# Mutating a minibinder against an ETS domain-containing protein

The target is an ETS domain-containing protein from Gnathostomata.

Target sequence: MSPNKIKCSTDIKQHEKPPNSRTNPHRRGQSVHLWEFVRDLLLNPTENSEILRWEDRQAGIFRVIKSNAFAQLWGSKKNNKEMNYEKLSRALRHYYKSGILERVDGRLMYKFGEKAYGWKETWSL

Starting binder: QAEEEDERDRERRERDRAFMQKRETYIDRAAASSERNKVRVYNILLKFLEGDIGSDEAERRILRLLQ

Predicted structure:
């Protein structure tokens, strides 16, 4: 893989900072994965509470109720107005390969898998 | 102005759709290459699907891996 050297090096700013040596340079934007966003919406439903719903809280099974609104909300968080549910649903199904989600029967239905942490939290209840 | 924005939006949507149709091909090629490339391509596709990168950037990264 060849390094790509296309940069805006002629800016009036000083030479761009060398890469900082810290291991987490990206804290900006939160690197929040879609499954974490889903988990958080299900645990704190006060915002747009009708977008996602638990179907079986104990088993970790949820349903997407308002698919277009879900895609728009996620797109807003990512500053990506071109997000649509077709891409979002493919991202959810992509998680089956990693064990974050598991397949369940049912349209718009998904299940948290063994690699998805934090969805069993009960502190606010 | 508005017509140029609409044309750019249409072209971008066409590129995204074309890229999405190639997903399985890229996955198959990566798996045939190495387990490491299989994982890397899966992660690039996830970034695209989650909206972190566009289809042009995703495809560029994948093609560099598969060369």
């Amino acid at each position: 893989m060849s390094p790509n050297k296309i940069k805006c090096s002629t800016d009036i700013k000083q030479h761009e900072k060398p890469p900082n040596s810290r291991t987490n340079p990206h804290r900006r934007g939160q690197s929040v994965h879609l499954w974490e966003f889903v988990r958080d919406l299900l645990l704190n439903p006060t915002e747009n509470s009708e977008i996602l719903r638990w179907e079986d809280r104990q088993a970790g099974i949820f349903r997407v109720i308002k698919s277009n609104a879900f895609a728009q909300l996620w797109g807003s968080k990512k500053n990506n107005k071109e997000m649509n549910y077709e891409k979002l649903s493919r991202a959810l199904r992509h998680y089956y390969k990693s064990g974050i989600l598991e397949r369940v029967d049912g349209r718009l239905m998904y299940k948290f898998g063994e690699k998805a942490y934090g969805w069993k939290e009960t502190w606010s209840l | 102005q508005a017509e140029e924005e609409d044309e750019r939006d249409r072209e971008r949507r066409e590129r995204d759709r074309a890229f999405m149709q190639k997903r399985e091909t890229y996955i198959d090629r990566a798996a045939a290459s190495s387990e490491r490339n299989k994982v890397r391509v899966y992660n690039i596709l996830l970034k695209f699907l989650e909206g972190d990168i566009g289809s042009d950037e995703a495809e560029r990264r994948i093609l560099r891996l598969l060369q």

None of these binders has been made or tested, so all structures and binding effects are predictions.

## Trial 1

Mutating binder Arg23 to Val, Tyr42 to Trp and Gly51 to Lys makes predicted binding much weaker. In the starting design, which serves as the template, these residues meet target Arg90, His94/Lys97 and Asn80, respectively. The variant has no reliable placement, leaving the cause unresolved.

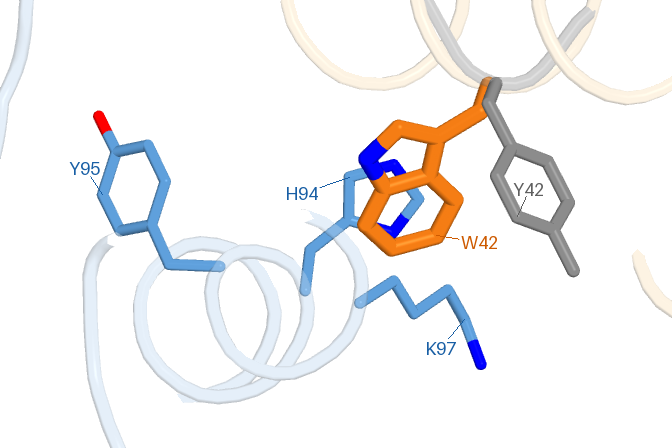
Tyr42 to Trp is overlaid on the template pose near target His94, Tyr95 and Lys97, with the old side chain gray, the new orange and target residues blue. Throughout, dashed lines are the polar contacts of just the one model drawn; some don't hold up in repeat predictions, and the text doesn't count them.

## Trial 2

The predicted outcome of Met20 to His, Phe48 to Gln, Glu50 to Val and Arg64 to Val is a large loss. No dependable pose emerges. Valine cannot reproduce Glu50's side-chain hydrogen bonds to target His33, Tyr95 and the Leu34 backbone, and the polar replacements at 20 and 48 may suit target Lys87's hydrocarbon stem poorly.

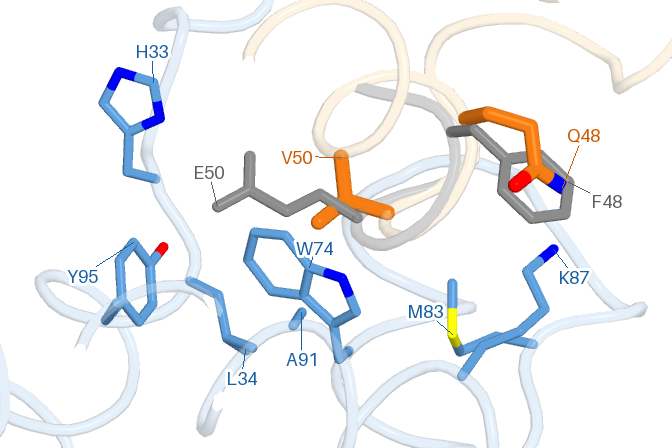
Glu50 to Val and Phe48 to Gln are overlaid on the template pose near target Leu34, Lys87 and Tyr95.

## Trial 3

After Asp6 to Glu, Arg12 to Glu, Ser33 to Arg and Tyr42 to Arg, predicted affinity is lower. Position 12 exchanges a salt bridge with target Glu82 for a like-charge pairing, a plausible cost. Arg42 hydrogen-bonds to target His94 but sits beside positively charged Lys97. Positions 6 and 33 make no lasting contact.

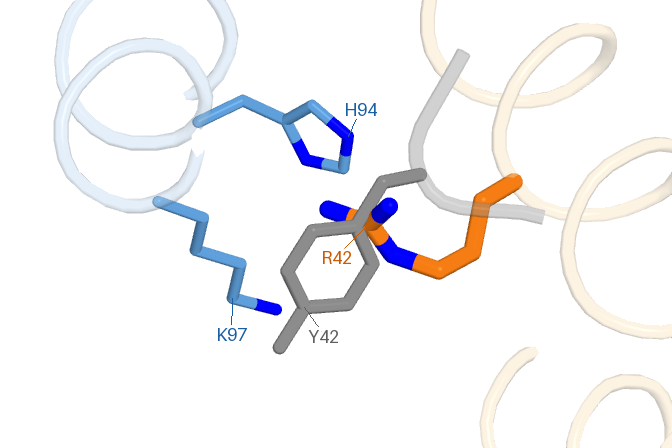
Tyr42 to Arg is shown with target His94 and Lys97.

## Trial 4

The computed result for Met20 to Glu, Arg23 to Met, Leu46 to Lys and Leu65 to Tyr is a loss against the template. Glu20 forms a salt bridge with target Arg90 but approaches acidic Glu86. Lys46 abandons leucine's packing against target His94 and Tyr95 and hydrogen-bonds to His33, which binder Glu50 releases. These costs may outweigh removing the repulsion between binder Arg23 and target Arg90.

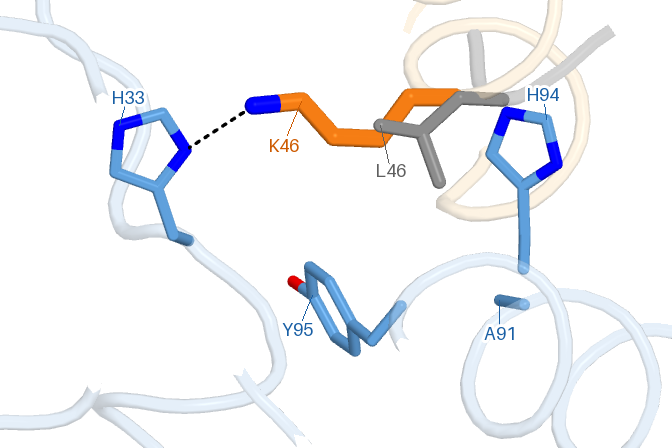
Leu46 to Lys is shown with target His33, His94 and Tyr95.

## Trial 5

The effect of Asp9 to Arg and Tyr42 to Ser on predicted binding is positive. On helix 1, Arg9 rests against target Glu82, probably relieving the repulsion from aspartate. On helix 2, Ser42 gives up tyrosine's packing but adds a hydrogen bond to target His94. Either could contribute, and both enter the template.

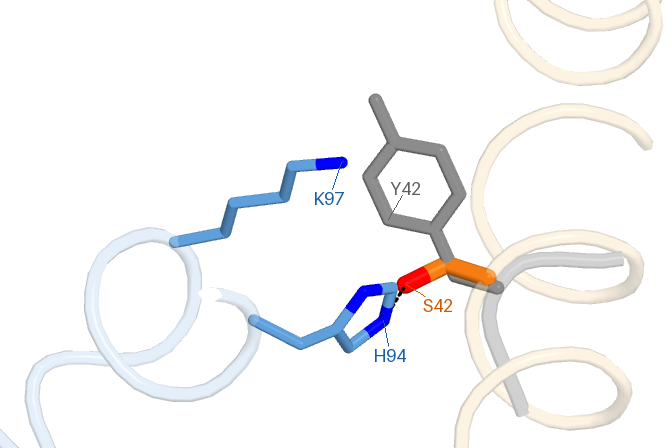
Tyr42 to Ser is shown with target His94 and Lys97.

## Trial 6

With Met20 to Ser, Leu46 to Met and Leu49 to Met, expected affinity is severely compromised. The original side chains form a hydrophobic patch over the target helix from Glu86 to Tyr95. Shortening one and making the others more flexible may loosen it, although the variant's position is too uncertain to tell.

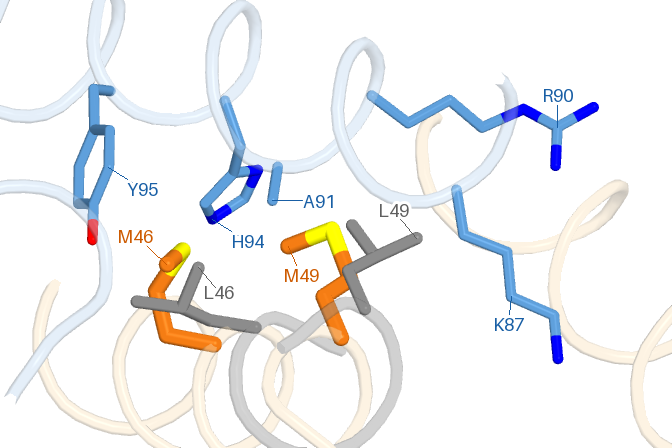
Leu49 to Met and Leu46 to Met are shown with target Arg90, Ala91 and Tyr95.

## Trial 7

Combining Ile27 to Tyr, Phe48 to Glu and Leu49 to Trp makes modelled binding far weaker. Trp49 spans target Lys87 to His94, but Glu48 only grazes Lys87, where phenylalanine packed. The binder shifts, gaining hydrogen bonds through its Ser55 while losing the salt bridge from its Asp16 to target Lys87.

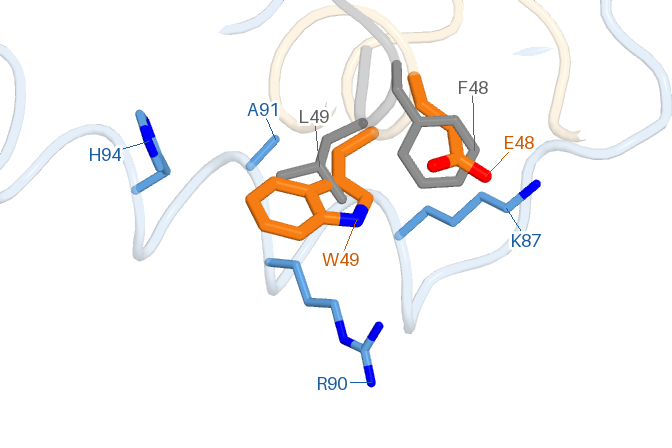
Leu49 to Trp and Phe48 to Glu are shown with target Lys87, Arg90 and His94.

## Trial 8

The predicted outcome of Arg9 to Ile, Arg13 to Val and Glu50 to Arg is a steep loss, without a credible pose. Positive charges near target Glu82 disappear. Arginine at 50, mainly a hydrogen-bond donor, is also unlikely to replace a carboxylate that accepts bonds from target Tyr95 and the Leu34 backbone.

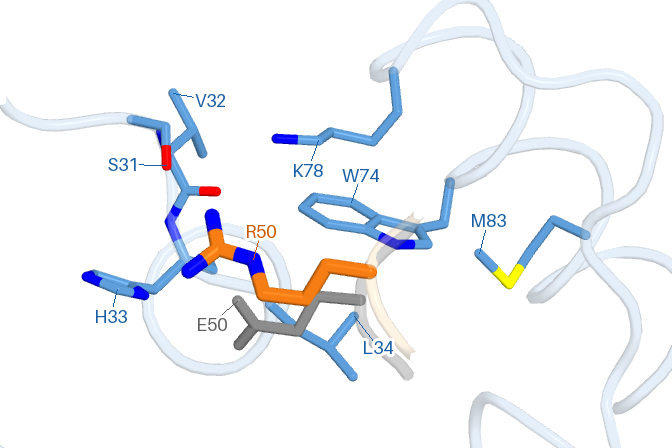
Glu50 to Arg is overlaid on the template pose near target His33, Leu34 and Trp74.

## Trial 9

After Asp6 to Glu, Arg23 to Glu and Ser42 to Arg, predicted affinity is higher. Glu23 replaces a like-charge pairing with a salt bridge to target Arg90 and hydrogen-bonds to His94. It is the likeliest contributor, since the other substitutions also appeared in the weaker trial 3 variant. Arg42 lies against target Lys97 despite their shared charge. All three mutations are carried forward.

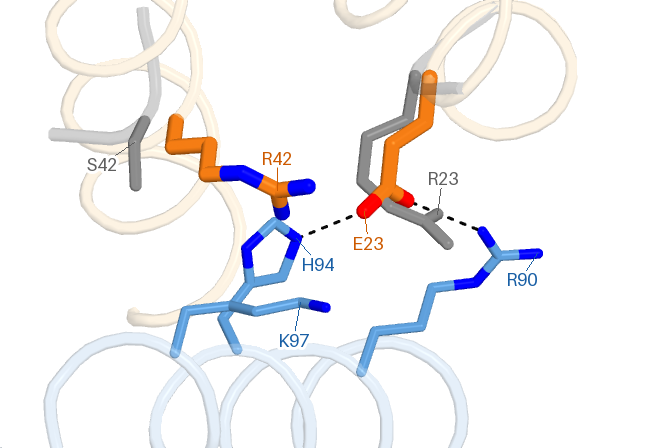
Arg23 to Glu and Ser42 to Arg are shown with target Arg90, His94 and Lys97.

## Trial 10

The computed result for Leu49 to Ile, Glu50 to Leu and Gly51 to Ala is a heavy loss against the template. The binder cannot be placed reliably. Leucine lacks Glu50's polar tip, and alanine may strain the loop where Gly51's backbone bonds to target Asn80.

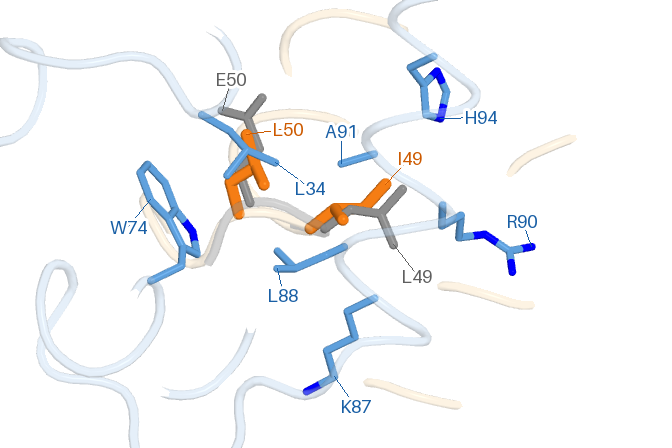
Glu50 to Leu and Leu49 to Ile are shown with target Leu34, Trp74 and Ala91.

## Trial 11

The effect of Lys38 to Glu, Val39 to Ala, Leu49 to Tyr and Asp56 to Ala on predicted binding is positive. Tyr49 preserves leucine's packing against target Lys87, Arg90, Ala91 and His94 and adds a hydrogen bond to Arg90, a plausible source of the gain. Glu38 brushes target Lys97, while neither alanine makes sustained contact. All four join the template.

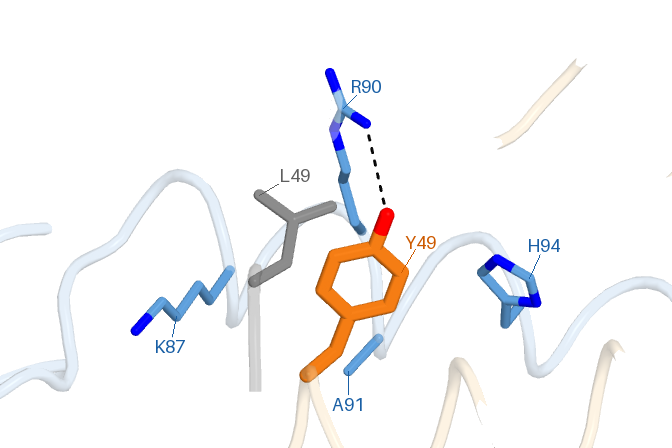
Leu49 to Tyr is shown with target Lys87, Arg90, Ala91 and His94.

## Trial 12

With Glu5 to Gln, Glu23 to His and Tyr49 to His, expected affinity is greatly compromised. No trustworthy pose is found. Both Glu23 and Tyr49 engaged target Arg90, and histidine probably supplies neither the former's charge nor the latter's reach.

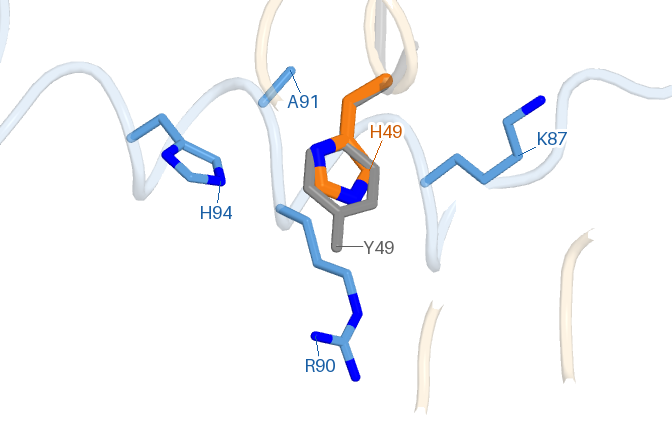
Tyr49 to His is shown with target Lys87, Arg90, Ala91 and His94.

## Trial 13

Mutating Phe48 to Ile and Glu50 to Leu makes predicted binding much weaker. Ile48 still touches target Lys87. Leu50 retains packing against target Leu34 and the backbone bond to Trp74, but the side-chain hydrogen bonds to Leu34 and Tyr95 vanish. Filling this site is apparently not enough.

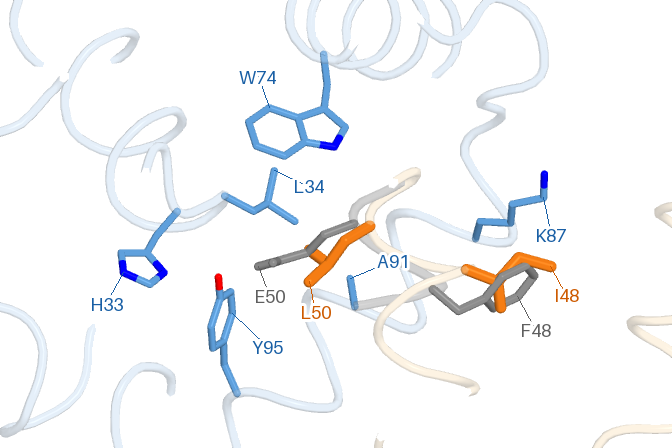
Glu50 to Leu and Phe48 to Ile are shown with target Leu34, Lys87 and Tyr95.

## Trial 14

The modelled outcome of Arg42 to Lys, Phe48 to Met and Tyr49 to Gln is a large loss, with the binder's position uncertain. Lys42 conserves charge, so removing the neighboring aromatic rings that covered target Lys87 seems the likelier cause.

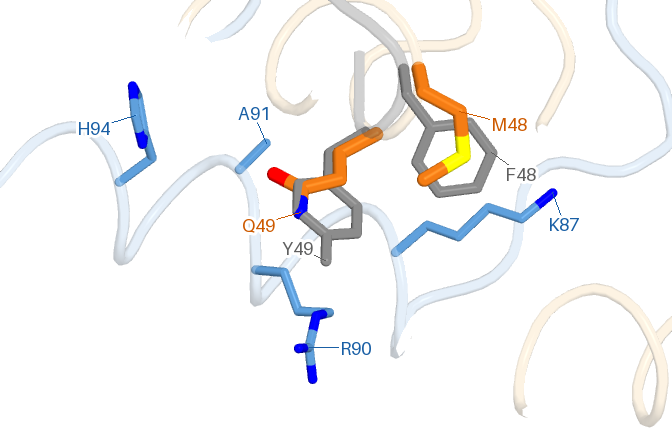
Tyr49 to Gln and Phe48 to Met are shown with target Lys87, Arg90 and His94.

## Trial 15

After Arg9 to Gln, Asn43 to Met, Lys47 to Ile and Glu50 to Asp, predicted affinity is far lower. The first three positions had little or no target contact. Asp50 keeps the charge but loses the hydrogen bonds to target Leu34, Trp74 and Tyr95, suggesting that glutamate's length matters. Binder Tyr49 also loses its bond to target Arg90.

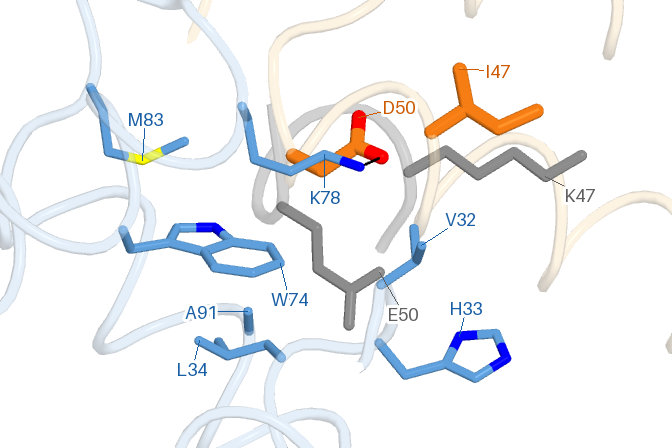
Glu50 to Asp and Lys47 to Ile are shown with target Val32, Leu34, Trp74 and Lys78.

## Trial 16

The computed result for Arg17 to Lys and Tyr49 to Gln is a major loss against the template. Lys17 fails to maintain the salt bridge with target Glu86. Gln49 bonds to the backbone of target Ala91 but gives up contact with Lys87 and His94 and the hydrogen bond to Arg90. Either change could be responsible.

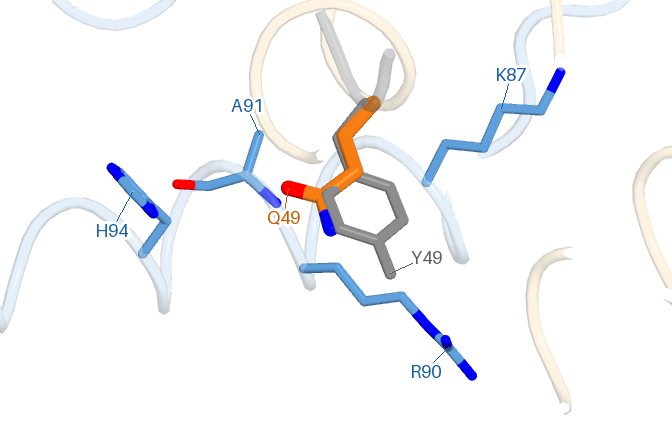
Tyr49 to Gln is shown with target Lys87, Arg90, Ala91 and His94.

## Trial 17

The effect of Arg12 to Trp, Met20 to Tyr, Glu23 to Arg and Lys47 to Glu on predicted binding is strongly negative. The salt bridges from position 12 to target Glu82 and from 23 to Arg90 disappear, and Tyr20 touches only Arg90. The binder shifts, possibly because helix 1 has lost these anchors.

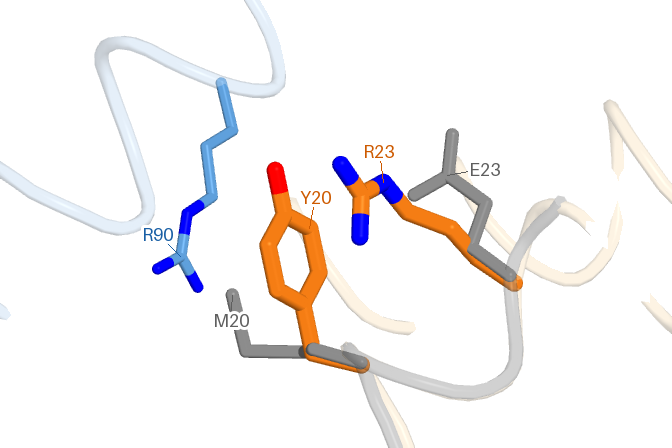
Met20 to Tyr and Glu23 to Arg are shown near target Arg90, with the template overlaid on the new pose.

## Final design and target preferences

The best design comes from trial 11, with a confidently modelled interface and far better predicted binding than the start.

Final sequence: QAEEEEERRRERRERDRAFMQKEETYIDRAAASSERNEARVRNILLKFYEGDIGSAEAERRILRLLQ

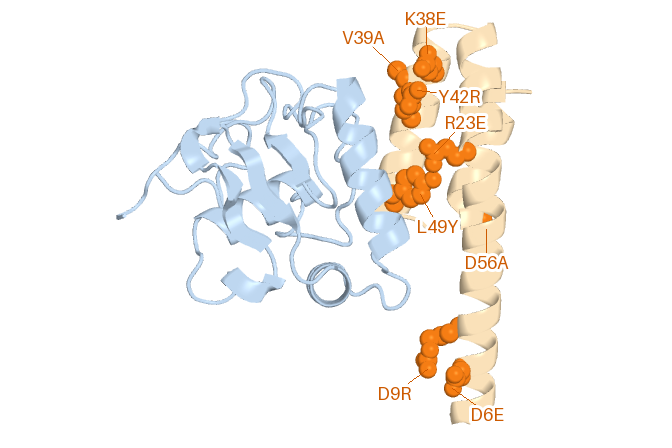
The final complex shows the target in pale blue, the binder in pale orange and side chains differing from the start as orange spheres.

Every trial combines mutations, so preferences at single positions remain inferences. On binder helix 1, the predictions favor complementary charges: Arg12 for target Glu82, Asp16 for Lys87, Arg17 for Glu86 and Glu23 for Arg90.

Against the target helix spanning Glu86 to Tyr95, they favor hydrophobic packing from binder Met20, Leu45, Leu46 and Phe48, with Tyr49 adding a hydrogen bond. Binder Glu50 appears to need both its carboxylate and its length to reach target Leu34 and Tyr95. In the following loop, binder Gly51 and Asp52 engage target Asn80 and Lys78. Position 42 is more permissive, as serine and arginine both occur in improved designs.

The predictions argue against acidic residues facing target Glu82, arginine at binder position 23, polar replacements in the hydrophobic patch, and substitution of binder Phe48, Glu50 or Gly51.